The target, a thioredoxin family protein: MNEWTKEQFLKRLEKGDSGTLYLYTPLCGTCKVAGKMVEVLHEMFPKLSMGKADVNYLPDLAGKFQIESVPCLLLFKNGEVIEKIYAFYSVPFLYEKLTSL

The starting binder, a nanobody: QVQLVESGGGLVQPGGSLRLSCAASGFTFSEYIMNWVRQPPGKGLEWVSGIAAEKTIAVYADSVEGRFTIIRDNDKKMVYLQMTSLKTEDTAVYYCAKDGGYKLRDYEYGFDHEGQGTQVTVSS

Predicted structure:
Amino acid sequence: MNEWTKEQFLKRLEKGDSGTLYLYTPLCGTCKVAGKMVEVLHEMFPKLSMGKADVNYLPDLAGKFQIESVPCLLLFKNGEVIEKIYAFYSVPFLYEKLTSL
Amino acid sequence: QVQLVESGGGLVQPGGSLRLSCAASGFTFSEYIMNWVRQPPGKGLEWVSGIAAEKTIAVYADSVEGRFTIIRDNDKKMVYLQMTSLKTEDTAVYYCAKDGGYKLRDYEYGFDHEGQGTQVTVSS
């Protein structure tokens, strides 16, 4: 799953893309678990725009979307952020979320 | 109500082994990420290992990789930490924690729930 800059993420929204942005930090151990779960989903949804970003390099986005903790999965549909997930639960749970995109 | 009860701690010599257990109740255990975290003397919490609801998705802190194994039994609602090749640096109170995140404002882990802990002391 590719690392995105702020500009790359915003460009996908401008294009009307649907997909996810996975937010993490290198210091976050629980992000390692969640990150592997999202990589599994990336393999299952090859047509979605799915990327990741270290939230420390995205302070404007963190403020705009009120990102309080990591791991966090932002869901966007037709160029709009529609959901912010902190509780990852399981791969089947996240799969169901992504099928609606 | 959520309850997590850790056990299996003790005093061991360097190079020794211990198996920690965590008994869970009050929530649908099989649906949550479970973690082991620890608090060394005079230090804050540090994350040790986590395991997804998918039992094969397990990850470790660099300091314990290759020495510790996290295991979950969804039928028994149990999480284990098999520790081998223990070092004095592993001395800490060990906690089982349900779910969890890293709070950006505080630069701290914010686990949804954690237990009372079990003491592991590694000393000659």

The site takes in the target's helical stretch from G29 to V40 and the loop before it, a loop from I67 to P71, and a segment from A87 to P92. It offers hydrophobic side chains, a pair of lysines and exposed backbone. Numbering is sequential along each chain, not by an antibody scheme. Every structure and outcome here is computed, and none is measured at the bench.

In round 1, G101I/L104Q is applied to the binder, and predicted binding drops sharply. L104 lies against target V55 and I67 through V70, with a main-chain hydrogen bond to E68, whereas glutamine only grazes E68. Isoleucine at 101 adds little, and binder Y102 loses its backbone bond to target V70. A polar side chain probably suits this patch poorly, though either substitution could be responsible.

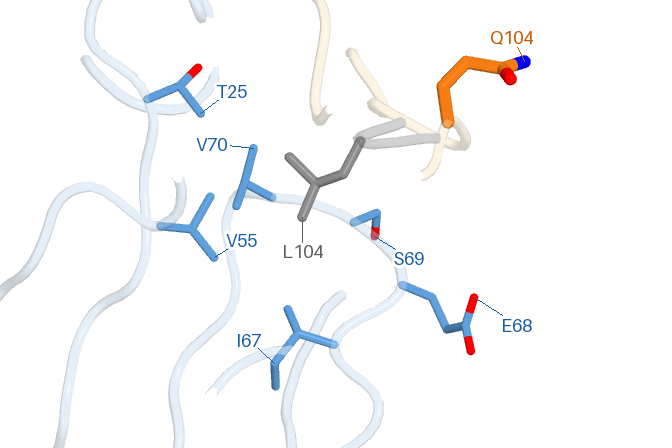
L104Q near target V55 and I67 through V70, with the old side chain gray, the new one orange and target residues blue. In every panel, a dashed line is a polar contact in that particular model; a bond that most other predictions lack is treated as absent in the text.

Round 2 gives the K55G/Y102G variant, which is predicted to bind far worse than the start. Binder position 55 has no stable contact either way. Y102, however, rests on target C28 and V70 and bonds to the V70 backbone. Glycine keeps neither the packing nor the bond, making it the likelier cause.

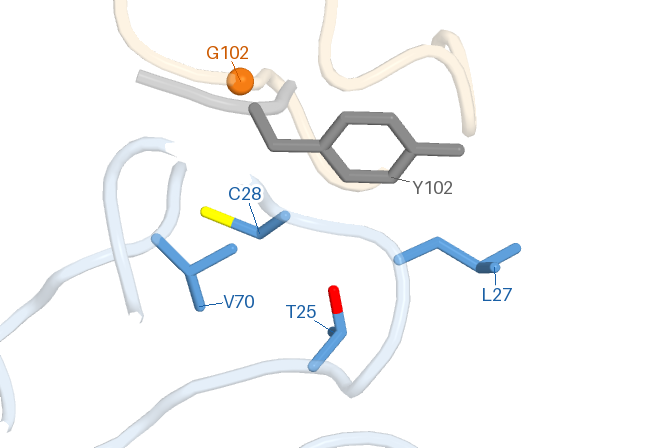
Y102G beside target T25, L27, C28 and V70.

With Y32K introduced in round 3, the computed verdict is weaker binding. The binder's tyrosine leans on target Y89, which the lysine scarcely reaches. A flexible, charged chain is presumably a poor stand-in for a ring.

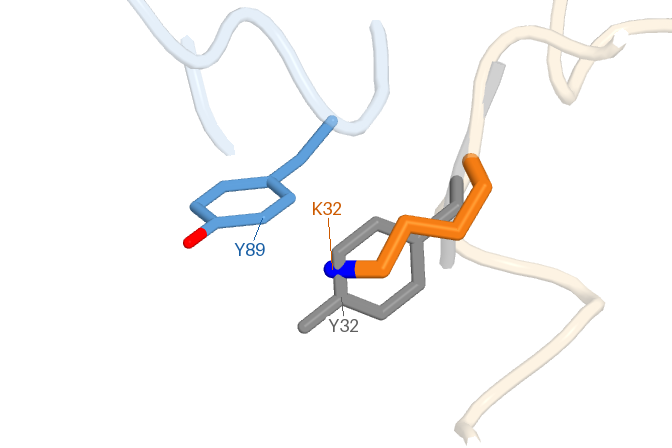
Binder Y32K beside target Y89.

The change in round 4 is G50E/E54S, and the predicted outcome is a steep decline. Originally G50 just brushes target V33 and E54 rests on target V91. The variant cannot be placed reliably, so there are no new contacts to explain the result. Glutamate may simply not fit at 50.

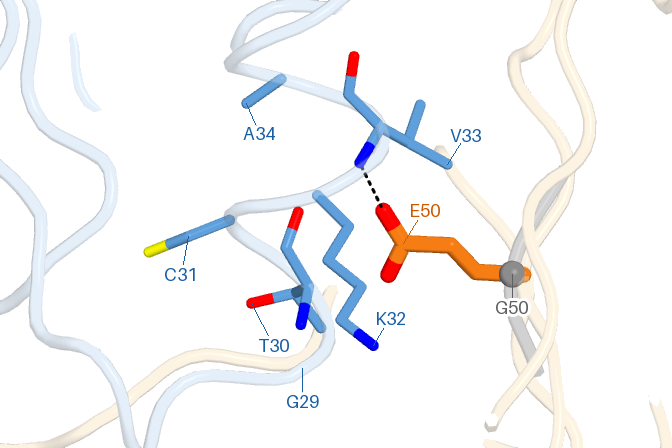
G50E near target G29 through A34.

When the binder undergoes L104G/Y109G in round 5, the complex is expected to form less readily. The leucine's packing and its bond to target E68 disappear, as do the hydrogen bonds from Y109 to the backbone of target L27 and G29. Binder Y107 settles onto target V55 and I67, perhaps cushioning the loss.

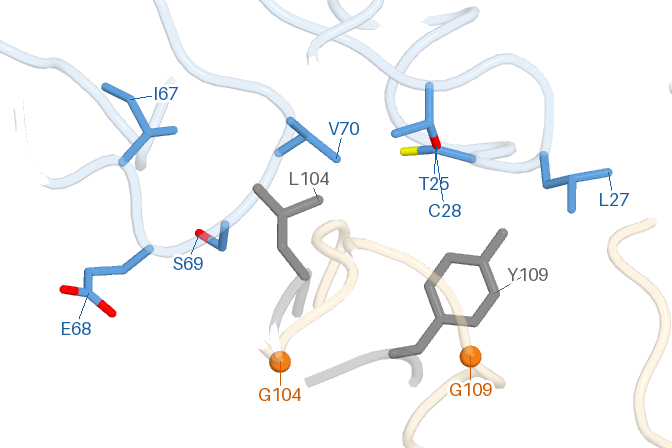
L104G/Y109G with target L27, C28 and I67 through V70.

Apply I33V/A52L in round 6, and modelled binding falls a long way. Binder residue 33 still meets target V33 and M37 and gains a backbone bond to Y89, while L52 reaches target V33 as well as M37. Binder A53 leaves target S90, but the contacts do not account for so large a drop.

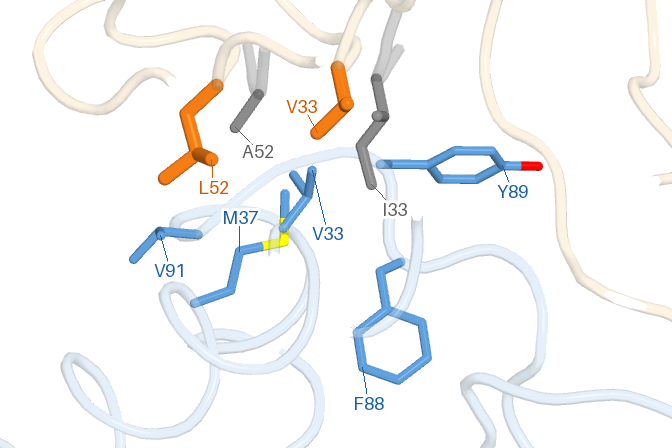
Binder I33V/A52L among target V33, M37, F88, Y89 and V91.

As for round 7's Y102R variant, it is predicted to bind worse. Arginine keeps the backbone bond to target V70 and the contact with C28, but no longer packs against V70. That suggests the aromatic ring contributes something beyond the main-chain pairing.

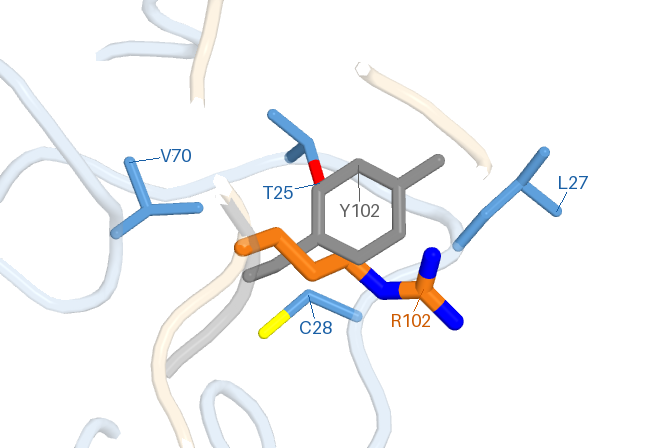
Y102R beside target T25, L27, C28 and V70.

Round 8 introduces E54D, and the computed verdict is a severe impairment. The shorter acid trades packing on target V91 for contact with S90 and a hydrogen bond to the V91 backbone. Elsewhere, binder I33 comes off target M37 and binder F111 off target T30. With charge unchanged, reach is probably what matters.

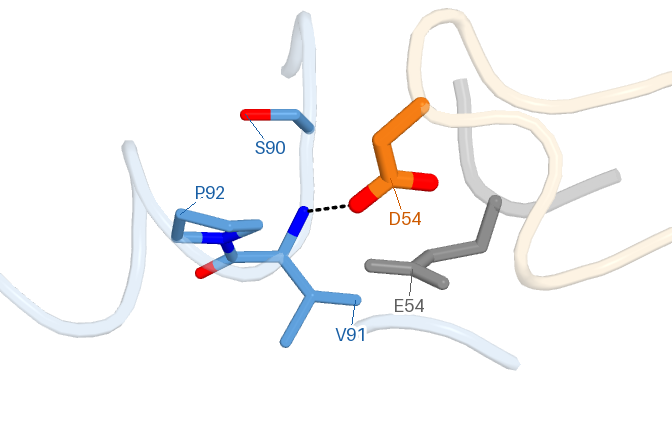
E54D beside target S90, V91 and P92.

Round 9 brings K55P/G101L, and the predicted outcome is essentially no change. P55 takes over contact with target V91 from binder E54, which now bonds to its backbone, and L101 finds target S69 and Y86. Position 101 evidently can hold a larger residue, but the pair is not kept.

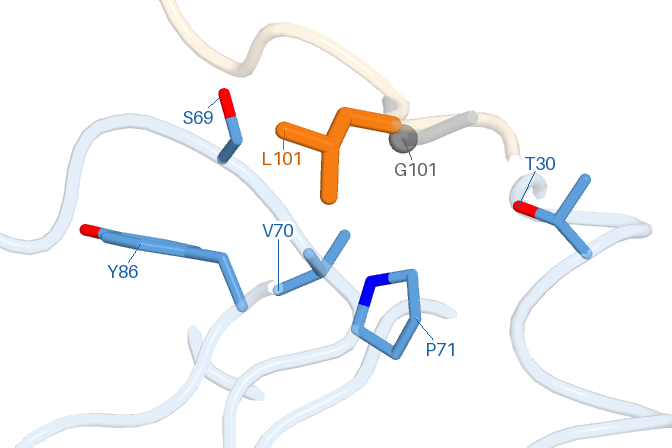
G101L among target T30, S69, V70, P71 and Y86.

With D99E/Y109P in round 10, the complex is expected to form about as readily. E99 only skims the target, and proline gives up the contacts of Y109 with target L27, G29 and T30. Binder Y102 spreads onto target T25 and L27, which may compensate. The start remains the best design so far.

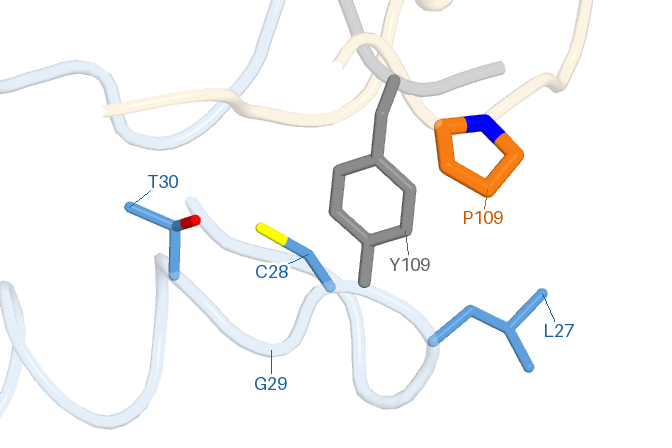
Y109P beside target L27 through T30.

If A52W is applied, as in round 11, predicted binding goes down steeply. Alanine touches target M37, while tryptophan extends to V40 and V91 too. Meanwhile binder A53 and E54 lose their packing on target S90 and V91, so the indole seems to crowd out its neighbours.

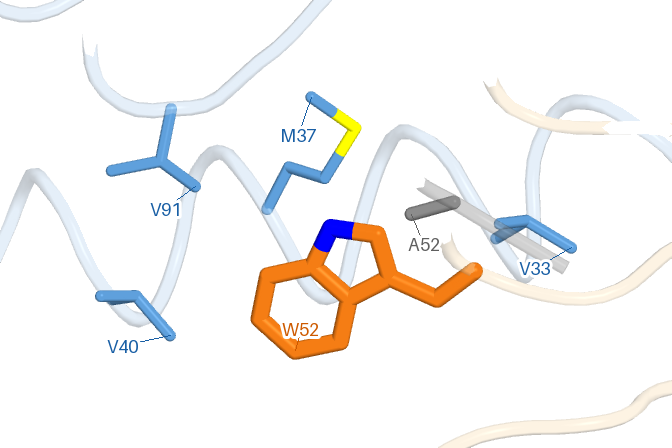
A52W among target V33, M37, V40 and V91.

The G100P/Y102R variant of round 12 is modelled as a poorer binder. Proline loses the glycine's faint contact with target T30 and P71. Arginine retains only the backbone bond to target V70, and binder Y109 lets go of target L27 and G29. Since Y102R alone also does worse, the proline's share is unclear.

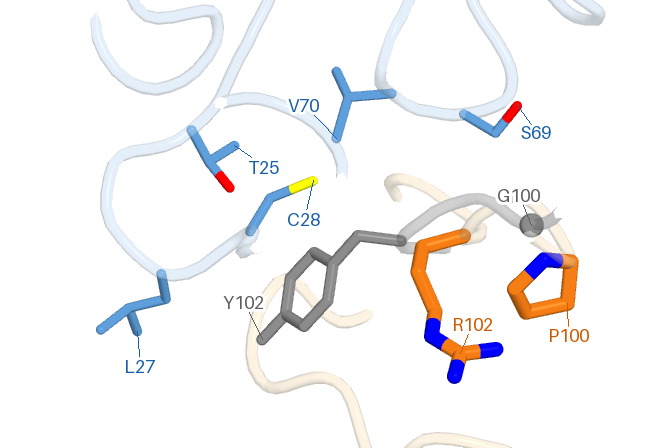
G100P/Y102R near target T25, L27, C28, S69 and V70.

Introduce A52V/V59E in round 13, and the computed verdict is improved binding. V52 stays on target M37, and E59 lies along target K32 and V33, where an acid plausibly suits the nearby lysines, although no new salt bridge appears. Binder Y60 gains a backbone hydrogen bond to target K32, and binder I33 reaches target F88 and Y89. Neither substitution can be credited alone, and both are carried forward.

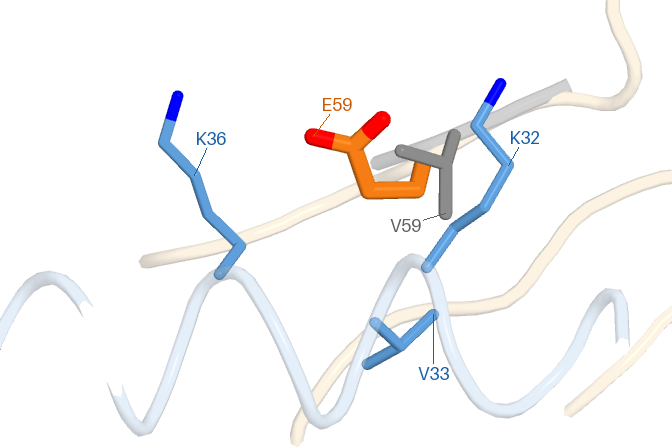
V59E beside target K32, V33 and K36.

Round 14 adds E54Y to this new background, and the predicted outcome is a decline. In the best design so far, E54 lies across target S90, V91 and P92 and hydrogen-bonds to the V91 backbone. Tyrosine touches target V40 and V91 but lacks that bond, apparently a poor trade.

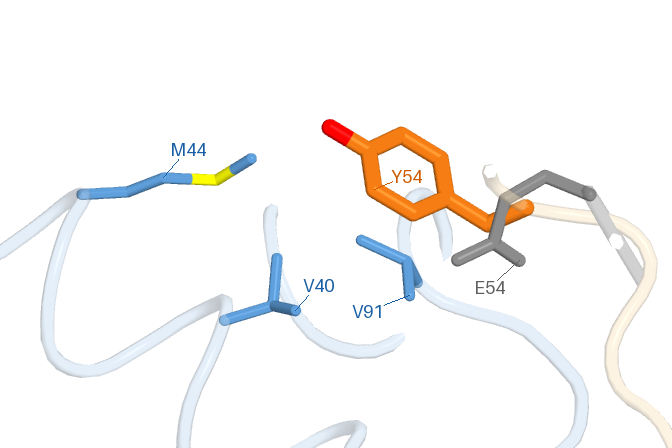
E54Y near target V40, M44 and V91, with the old binder laid onto the new pose.

When the binder takes on A53P in round 15, the complex is expected to form more readily. Alanine hardly touches target Y89 and S90, whereas proline sits against both, though binder I33 loses target F88. The proline ring may also stiffen the loop in a useful shape. A53P joins the best design so far.

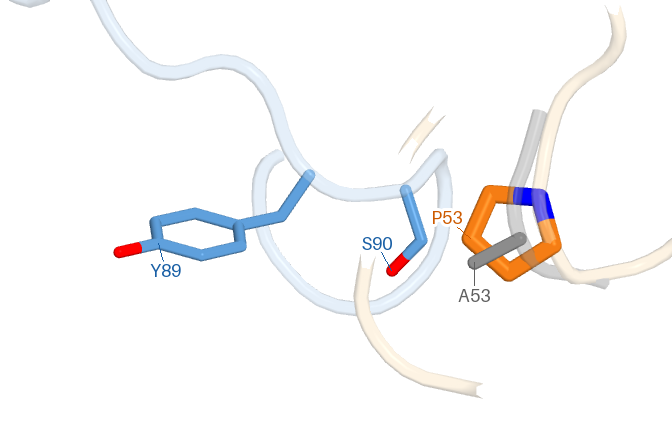
A53P beside target Y89 and S90.

Apply E54H on top of that in round 16, and predicted binding goes down. Histidine rests on target P92, giving up both the packing on V91 and the bond to its backbone. Glutamate's length and flexibility probably let it do both jobs.

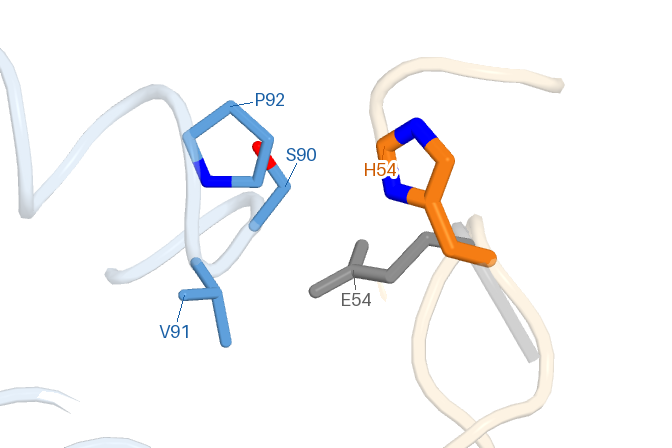
E54H beside target S90, V91 and P92.

Round 17's variant, P53F, is predicted to bind far worse. Phenylalanine finds no lasting contact where proline met target Y89 and S90, and binder E54 loses its hold on target V91. Extra bulk or lost rigidity likely displaces the loop, and proline stays.

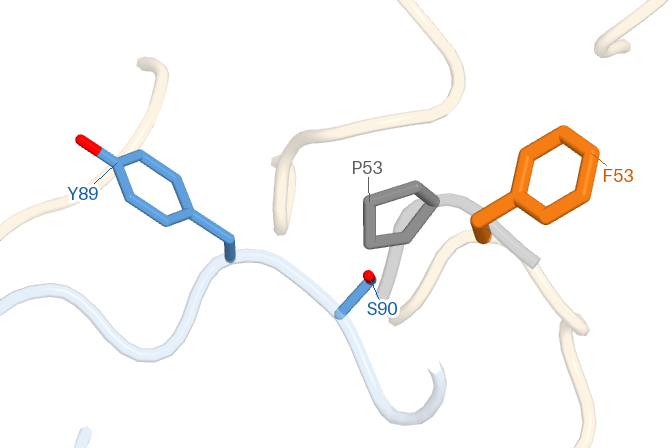
P53F beside target Y89 and S90.

The best design overall is A52V/A53P/V59E, with a confidently modelled interface and predicted binding far better than the start: QVQLVESGGGLVQPGGSLRLSCAASGFTFSEYIMNWVRQPPGKGLEWVSGIVPEKTIAEYADSVEGRFTIIRDNDKKMVYLQMTSLKTEDTAVYYCAKDGGYKLRDYEYGFDHEGQGTQVTVSS

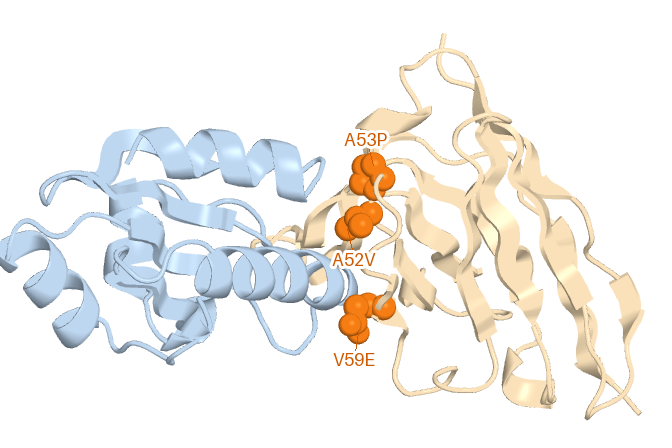
The final complex, with the target pale blue, the binder pale orange and the A52V/A53P/V59E side chains as orange spheres.

Against this target, the predictions favor tyrosine at binder position 102 and leucine at 104, each combining hydrophobic packing with a backbone bond, to target V70 and E68 respectively. Along target Y89 to V91 they favor tyrosine at 32, proline at 53 and glutamate at 54. Over the target helix, the preferred design sets binder I33, V52 and I57 on target M37, and surrounds target K32 with binder W47, E59, the Y60 backbone and a salt bridge from D62. V52 and E59 are supported only as a pair.

Binder positions 55, 99, 101 and 109 look more forgiving, though only double substitutions test them. The predictions argue against large aromatics at 52 or 53, a shorter acid or a ring at 54, basic residues in place of the tyrosines at 32 and 102, and stripping the hydrophobic side chains from 102 and 104.